The starting design is a 91-residue minibinder that lays its first and third helices against a helical stretch of the flagellar protein FliT from Paenibacillus.

Target sequence: MDSLTQTWVNDYLDLYNYARTIEDSEWAEDILRKLQDQKNALLEEERKAILLRELLTSYDRINKQLIDIFSKLRVASEGYQTESLQEQWFKLKLMRIDVSRKILQYK

Starting design: SMEDIEQITQKLMVLVSKVGAFARANGLTKKQIRKIFRYLKKQLKNVLKRIERELKKTDSPNEITLFNELHDVAQELLQKLTQVYEKKMAQ

Here is the predicted structure of the unmutated complex.
Amino acid sequence: MDSLTQTWVNDYLDLYNYARTIEDSEWAEDILRKLQDQKNALLEEERKAILLRELLTSYDRINKQLIDIFSKLRVASEGYQTESLQEQWFKLKLMRIDVSRKILQYK
Amino acid sequence: SMEDIEQITQKLMVLVSKVGAFARANGLTKKQIRKIFRYLKKQLKNVLKRIERELKKTDSPNEITLFNELHDVAQELLQKLTQVYEKKMAQ
């Protein structure tokens, strides 16, 4: 990937130098725009990959927290402690739905 | 949208979790408590109906799964509200 990307950039830089040599400023400007667009596209793909990794990590963490809270609810007596665990249970399930939706929307 | 329904459900979850303490702190009568619980119950039932309408329009299996999970959460909240109400009215 990096090798192919570097080759593409080098080819366009050679064309840019030629366009400048023959004083075709419109073509030279077009080449610069294409280089900037490719740079922006690569940065966007990197940003998306980082986001997806963070979403998958959050999903796993939420599942581990749900398992922990479920085990605590199984042994808890009624009262204050159970209410706090139930609130956390609902919060985590809603967070998991949110993370899952964002993962499905990734592309 | 699913995100809108998620946000409404989260707000109702907070209200359901706090309704008992609110009633105690303000010395509400049983009639006042009944009105508040009836309002929250109606809002949760409206969320359930809205999710059911979205399920009729949705063909994506992954979206159907998420709407069903959200429906389950809303039903569990409604069950929790009912339990809290019955406990309060038995006192």
């Amino acid at each position: 990937m990096d090798s192919l990307t570097q080759t593409w950039v080098n080819d366009y830089l050679d064309l840019y130098n030629y366009a400048r040599t023959i004083e075709d400023s419109e073509w030279a400007e077009d080449i610069l725009r294409k280089l900037q667009d490719q740079k922006n596209a690569l940065l966007e793909e990197e940003r998306k990959a980082i986001l997806l990794r963070e979403l998958l990590t959050s999903y796993d963490r939420i599942n581990k927290q749900l398992i922990d809270i479920f085990s605590k609810l199984r042994v808890a007596s009624e009262g204050y402690q159970t209410e706090s665990l139930q609130e956390q249970w609902f919060k985590l399930k809603l967070m998991r739905i949110d993370v899952s939706r964002k993962i499905l929307q990734y592309k | 949208s699913m995100e809108d329904i998620e946000q409404i459900t989260q707000k109702l979850m907070v209200l359901v979790s706090k309704v008992g303490a609110f009633a105690r702190a303000n010395g509400l009568t049983k009639k006042q408590i009944r009105k508040i619980f009836r309002y929250l119950k109606k809002q949760l039932k409206n969320v359930l109906k809205r999710i059911e309408r979205e399920l009729k329009k949705t063909d994506s299996p992954n979206e159907i799964t998420l709407f069903n999970e959200l429906h389950d959460v809303a039903q569990e909240l409604l069950q929790k509200l009912t339990q809290v109400y019955e406990k309060k009215m038995a006192q």

On the binder's first helix, Met2, Glu3 and Glu6 gather around target Arg101, Thr9 and Gln10 meet target Leu94, and Met13 reaches target Phe90 and Lys91. The third helix runs alongside, from Asn62 against target Leu104 to Lys80, which hydrogen-bonds to target Gln86. Every structure and binding outcome here is computed, and nothing has been measured.

Each candidate is made from, and compared with, the working design, meaning the best one so far.

## Candidate 1: position 66

With serine in place of Leu66, the binder is far less likely to bind, by the model. Leucine, on the third helix, rests against target Ser100, Arg101 and Leu104, whereas the serine variant cannot be placed reliably. A small polar side chain probably leaves that patch uncovered. Leu66 stays.

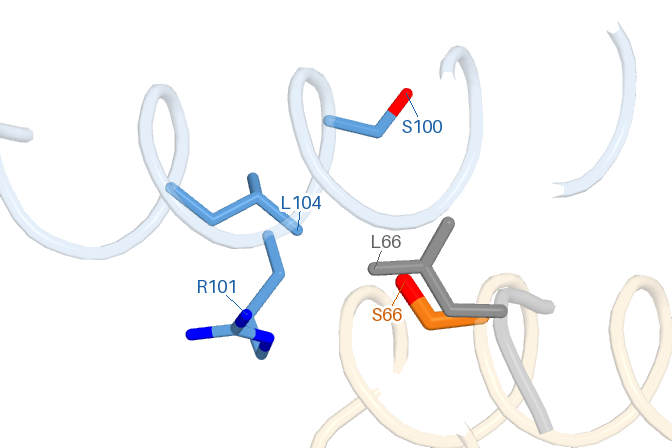
Serine (orange) in place of binder Leu66 (gray), with target Ser100, Arg101 and Leu104 in blue. The close-ups each come from a single predicted structure, whose polar contacts are dashed; only those that persist from model to model count as bonds in the text.

## Candidate 2: position 6

Histidine in place of Glu6 comes out ahead in the prediction and joins the working design. Glutamate forms a salt bridge with target Arg101 but lies near the like-charged Asp98. Histidine keeps the contact with target Ile97, leans on Leu94 and hydrogen-bonds to its backbone, while binder Arg24 gains a salt bridge to target Glu83. In this pose, the new contacts and eased repulsion may outweigh the lost bridge.

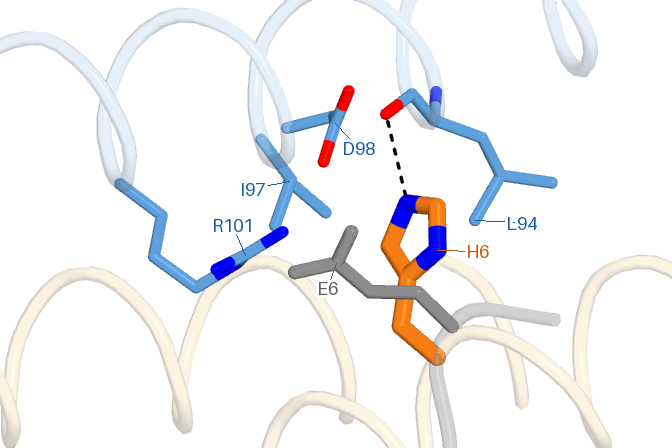
Histidine in place of binder Glu6, with target Leu94, Ile97, Asp98 and Arg101.

## Candidate 3: position 10

Isoleucine in place of Gln10 leaves the prediction about level, so glutamine remains. Both residues touch target Leu94, and a more hydrophobic partner seems to add little here. A new salt bridge between binder Lys87 and target Glu78 brings no evident advantage either.

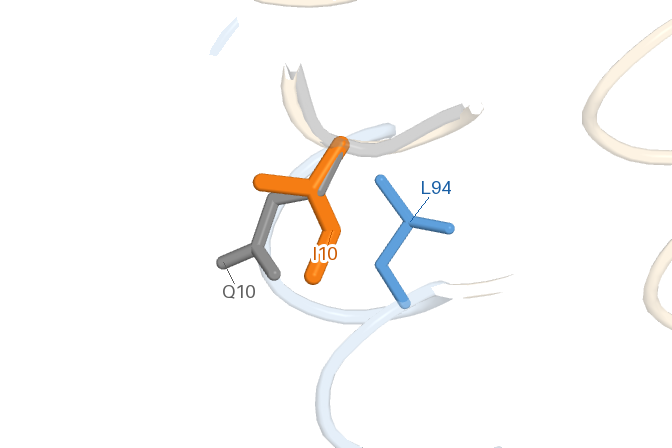
Isoleucine in place of binder Gln10, beside target Leu94.

## Candidate 4: positions 24 and 80

Tyrosines in place of Arg24 and Lys80 make the design more likely to bind, by the model, and both are carried forward. On the first helix, Tyr24 gives up arginine's salt bridge to target Glu83 and finds no lasting partner. On the third, Tyr80 trades lysine's hydrogen bond to target Gln86 for packing against Gln86 and Phe90. The aromatic contact looks favorable, but this pair cannot show which substitution is responsible.

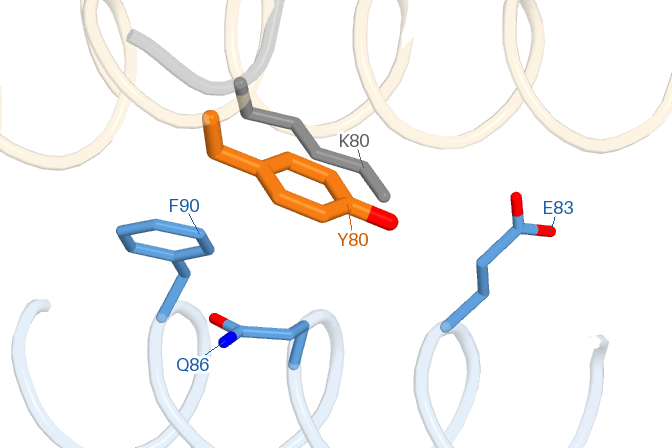
Tyrosine in place of binder Lys80, with target Glu83, Gln86 and Phe90.

## Candidate 5: positions 66 and 69

Histidine in place of Leu66, with asparagine in place of Glu69, falls far behind in the prediction and is dropped. The original residues cover target Ser100, Arg101, Leu104 and Ile97, while the variant has no dependable docked arrangement. Disturbed packing along the third helix is plausible, though either substitution could be at fault.

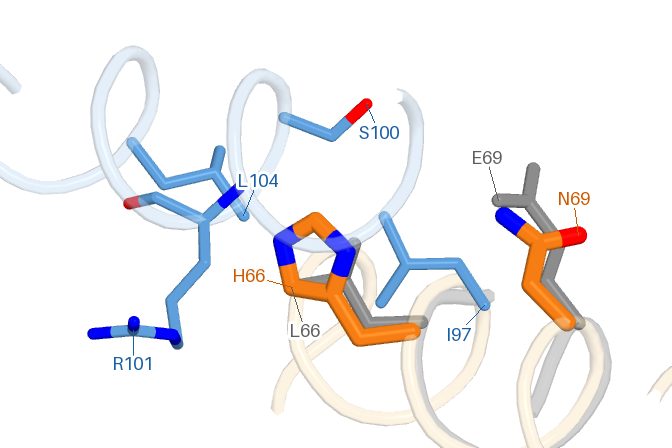
Histidine and asparagine in place of binder Leu66 and Glu69, laid onto the earlier pose, with target Ile97, Ser100, Arg101 and Leu104.

## Candidate 6: position 17

Tyrosine in place of Ser17 makes binding much less likely, by the model. The small serine on the first helix sits against target Glu87, and with tyrosine the binder's placement becomes uncertain. There may be too little room for a ring. Serine is retained.

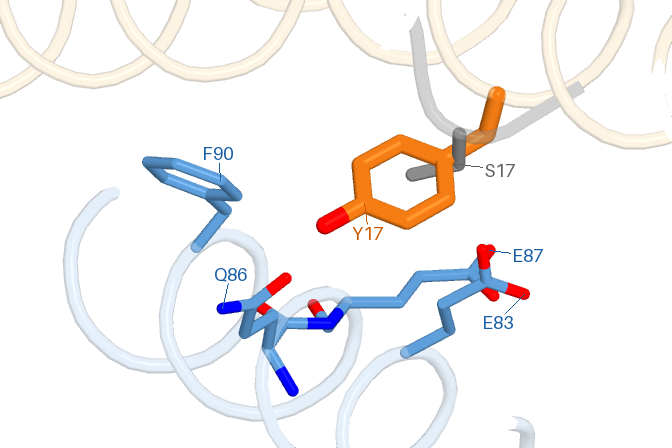
Tyrosine in place of binder Ser17, with target Glu83, Gln86, Glu87 and Phe90.

## Candidate 7: position 66

On its own, histidine in place of Leu66 comes out behind in the prediction. It still meets target Ser100 and Arg101 but loses Leu104, and contacts gained by binder Met2 and Glu3 with target Arg101 do not compensate. Together with the serine result, this suggests that the position needs a hydrophobic side chain able to reach target Leu104. The working design keeps leucine.

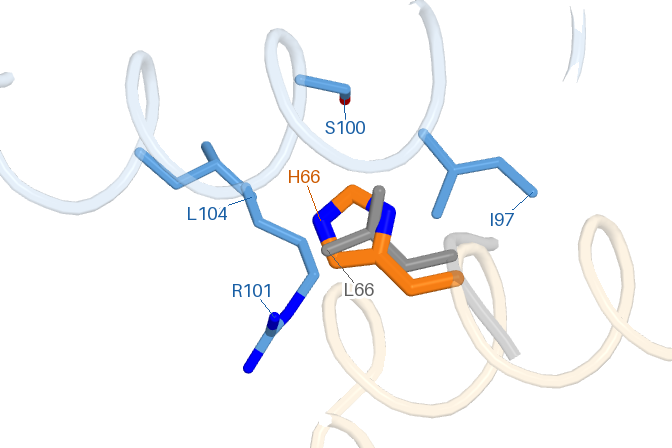
Histidine in place of binder Leu66, with target Ile97, Ser100, Arg101 and Leu104.

## Candidate 8: position 6

Glutamate in place of His6, a return to the starting residue, comes out ahead in the prediction and is adopted. Histidine's contacts with target Leu94 and Ile97 give way to a salt bridge with Arg101, and the binder shifts. Its Met2 now meets target Arg101 and Gln105, and its Ile5 also reaches that arginine. Binder Gln10, Met13 and Ser17 draw away from target Leu94, Phe90 and Glu87, respectively.

The preference at position 6 has reversed now that the two tyrosines are present. One possible reason is that, in the shifted pose, glutamate reaches target Arg101 without crowding Asp98. A substitution's value can depend on the rest of the design.

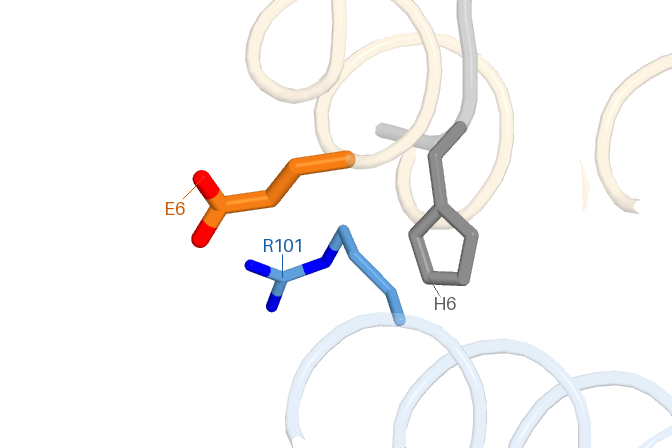
Glutamate in place of binder His6, beside target Arg101, with the old binder laid onto the new pose.

## Candidate 9: position 20

With histidine in place of Gly20, the design is about as likely to bind, by the model. Glycine, on the first helix, only grazes target Glu87. Histidine lies against target Glu83 and Glu87 and hydrogen-bonds to the former's backbone, while binder Met13 and Ser17 gain contacts with target Met95 and Lys91. Extra contacts need not improve a prediction, and glycine stays.

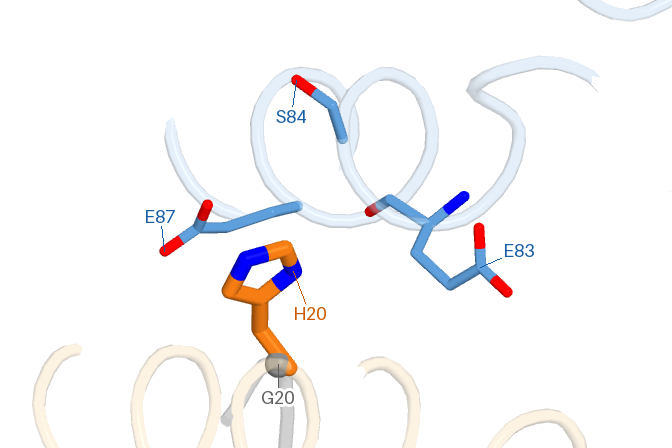
Histidine in place of binder Gly20, with target Glu83, Ser84 and Glu87.

## Candidate 10: position 77

Methionine in place of Leu77 makes no clear difference to the prediction and is not kept. Either side chain presses against target Phe90 from the third helix, suggesting that this ring accepts hydrophobic partners of similar size.

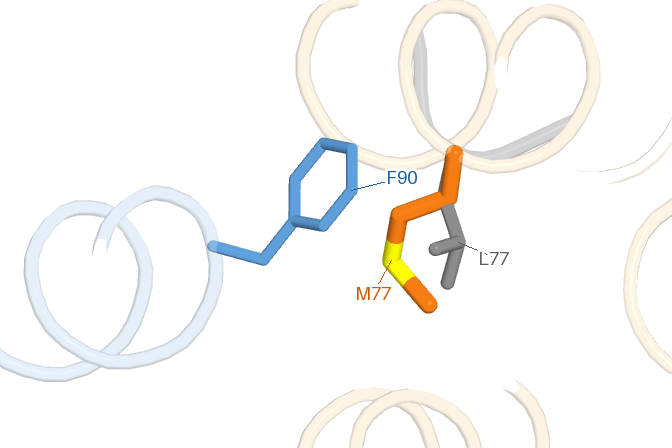
Methionine in place of binder Leu77, beside target Phe90.

## Candidate 11: positions 13 and 76

Valine in place of Met13 and tryptophan in place of Glu76 put this candidate far behind in the prediction. Methionine touches target Lys91 and Leu94, whereas valine meets Phe90. Tryptophan stays against target Trp89 and Phe90 but loses glutamate's hydrogen bond to Trp89 and salt bridge to Lys93. The pose also moves, bringing binder Glu6 near target Asp98 again. The lost polar links may matter, but their effect cannot be separated from valine's. Neither substitution is kept.

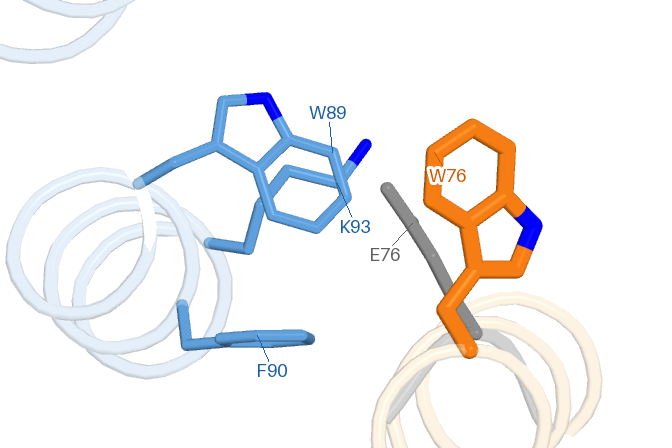
Tryptophan in place of binder Glu76, with target Trp89, Phe90 and Lys93.

## Candidate 12: positions 13 and 23

Isoleucines in place of Met13 and Ala23 roughly tie with the working design in the prediction and are set aside. Along the first helix, Ile13 keeps methionine's contact with target Leu94 but not Lys91, and Ile23 meets target Glu83 as alanine does. Both positions appear tolerant, although opposing effects could cancel.

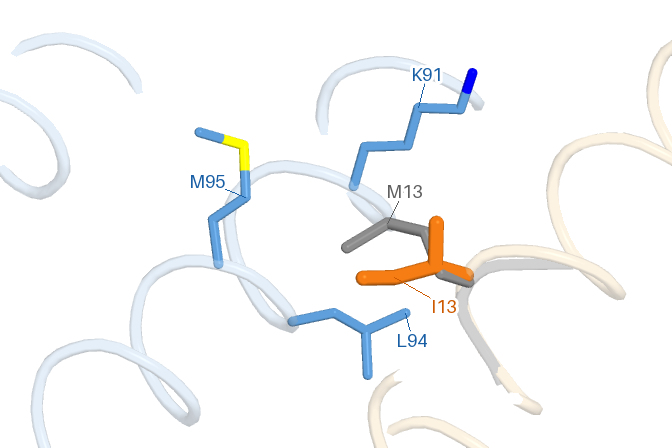
Isoleucine in place of binder Met13, with target Lys91, Leu94 and Met95.

## Candidate 13: position 20

Arginine in place of Gly20 leaves the modelled likelihood of binding essentially unchanged. It forms a salt bridge with target Glu87, which glycine scarcely reaches, and binder Met13 and Ser17 again pick up target Met95 and Lys91. The charges match, but the cost of ordering a long side chain and stripping away its water may offset the gain. Glycine remains.

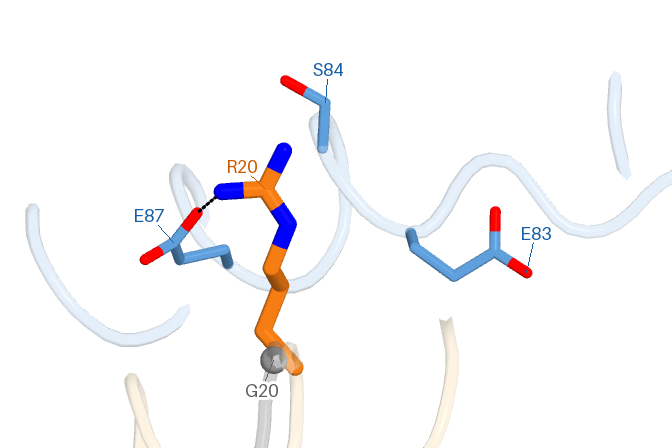
Arginine in place of binder Gly20, with target Glu83, Ser84 and Glu87.

## Candidate 14: positions 2 and 17

Carrying leucine in place of Met2 and threonine in place of Ser17, this candidate is less likely to bind, by the model. Leucine holds target Arg101 but loses Gln105, and threonine settles against target Glu87, which serine now only brushes. As the pose shifts, binder Ile5, Leu12 and Val16 lose target Arg101, Leu94 and Glu87, respectively, though binder Glu3 gains a salt bridge to the arginine. Either substitution might unsettle the first helix, and both are dropped.

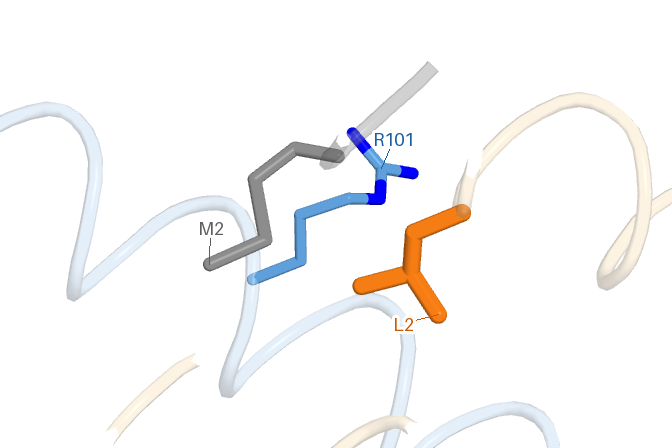
Leucine in place of binder Met2, beside target Arg101, with the old binder laid onto the new pose.

## Candidate 15: positions 16 and 69

Tyrosine in place of Val16, paired with isoleucine in place of Glu69, comes out far behind in the prediction and is discarded. Valine nestles among target Glu87, Phe90 and Lys91, and glutamate lies along target Ile97. A bulky ring could overfill valine's space, but the variant yields no trustworthy pose, and neither substitution is tested alone.

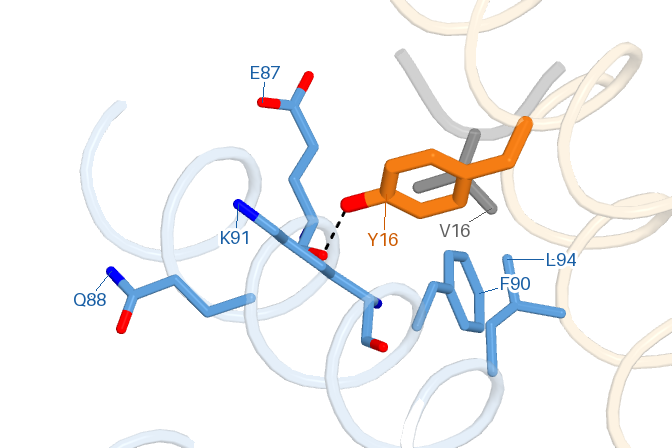
Tyrosine in place of binder Val16, with target Glu87, Gln88, Phe90, Lys91 and Leu94.

## Candidate 16: position 13

With glutamine in place of Met13, the prediction hardly moves, so methionine stays. Glutamine keeps target Leu94 and lets go of Lys91, while binder Met2 and Val16 also shed contacts. As with isoleucine, reaching target Leu94 may be enough at this position.

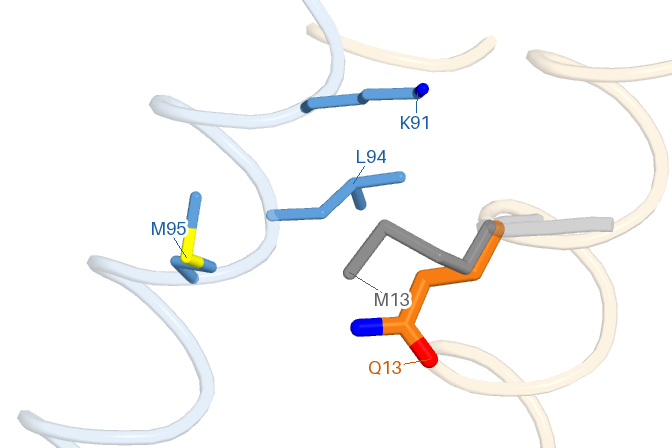
Glutamine in place of binder Met13, with target Lys91, Leu94 and Met95.

## Candidate 17: position 80

Lysine in place of Tyr80 comes out about even in the prediction, and tyrosine is retained. Lysine covers target Gln86 and Phe90 as the ring does, adding a hydrogen bond to Gln86 and a salt bridge to Glu83. Meanwhile, binder Glu76 loses its hydrogen bond to target Trp89. The ring thus seems dispensable. This candidate differs from the start only by binder Tyr24, which points to a benefit from that substitution, though its contacts do not explain why.

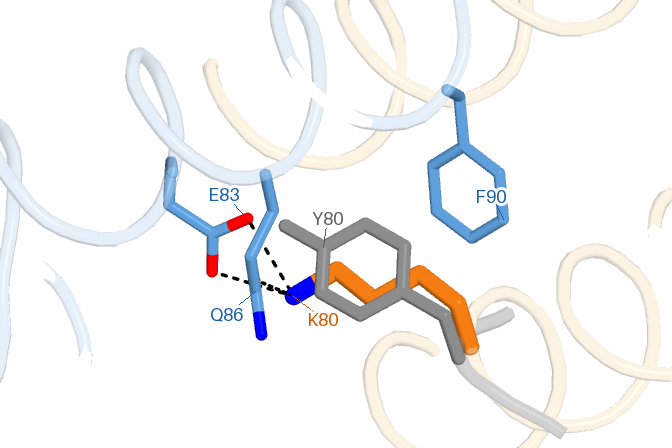
Lysine in place of binder Tyr80, with target Glu83, Gln86 and Phe90.

## Candidate 18: positions 6 and 20

Glutamine in place of Glu6 and histidine in place of Gly20 leave binding about as likely, by the model, and neither is adopted. Glutamine stays against target Arg101 without the salt bridge, and histidine again reaches target Glu83 and Glu87. Since that histidine alone changes little, the bridge is probably not essential.

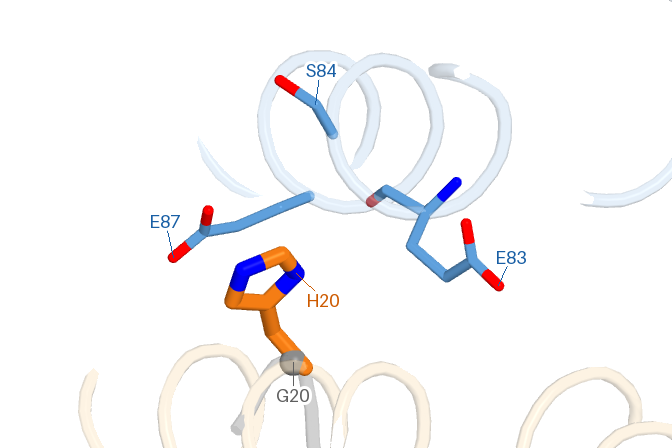
Histidine in place of binder Gly20, shown with target Glu83, Ser84 and Glu87.

## Candidate 19: position 2

Tyrosine in place of Met2 makes the design far less likely to bind, by the model. The ring meets target Arg101 but misses Gln105, and the binder moves. Its Ile5 and Glu6 lose that arginine, although its Glu3 forms a salt bridge there, and its Gln10 and Met13 regain target Leu94 and Phe90. Slender, flexible methionine may support the working pose better than a ring can, and it is kept.

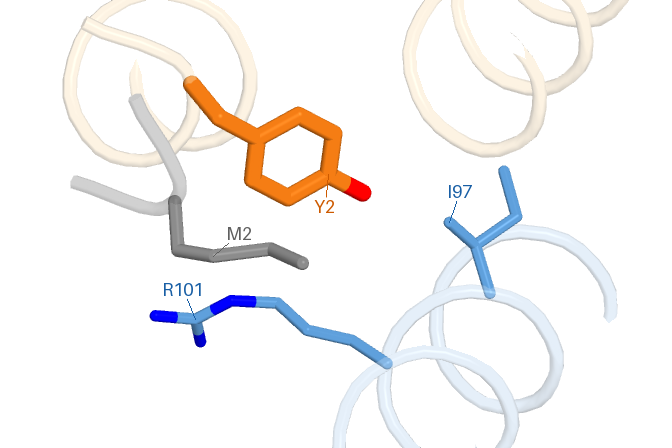
Tyrosine in place of binder Met2, with target Ile97 and Arg101 and the old binder laid onto the new pose.

## The resulting design

Candidate 8 is the best overall and stands far ahead of the start in the prediction, with a confidently modelled interface. Because position 6 returns to glutamate, its only differences are tyrosines in place of Arg24 and Lys80.

Final sequence: SMEDIEQITQKLMVLVSKVGAFAYANGLTKKQIRKIFRYLKKQLKNVLKRIERELKKTDSPNEITLFNELHDVAQELLQYLTQVYEKKMAQ

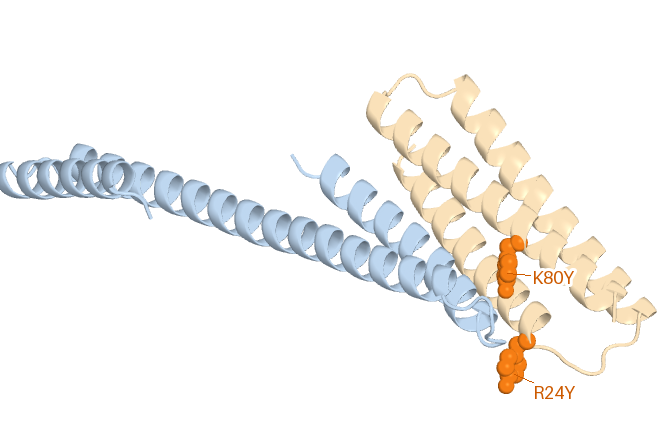
The final complex, with the target pale blue, the binder pale orange, and binder Tyr24 and Tyr80 as orange spheres.

## What the predictions favor

The predictions favor a binder that covers the target's hydrophobic strip of Phe90, Leu94, Ile97 and Leu104, largely with aliphatic side chains. Binder Leu12, Val16, Leu66, Leu70, Val73 and Leu77 supply much of this surface. The evidence is strongest for leucine at 66, while 77 also accepts methionine.

Around that strip, they favor a flexible methionine at binder position 2, spanning target Arg101 and Gln105, and glutamate or possibly glutamine at binder position 6, facing the same arginine. Binder Glu76 appears worth keeping for its polar links to target Trp89 and Lys93, though it is never varied alone. Binder position 80 takes tyrosine or lysine, and tyrosine seems preferable to arginine at 24.

The things to avoid in the binder are serine or histidine at 66, tyrosine at 2, 17 and possibly 16, and probably any shift that brings an acidic side chain close to target Asp98. Added contacts from binder position 20 bring no predicted gain, which suggests that preserving how the two helices sit matters more than enlarging the interface.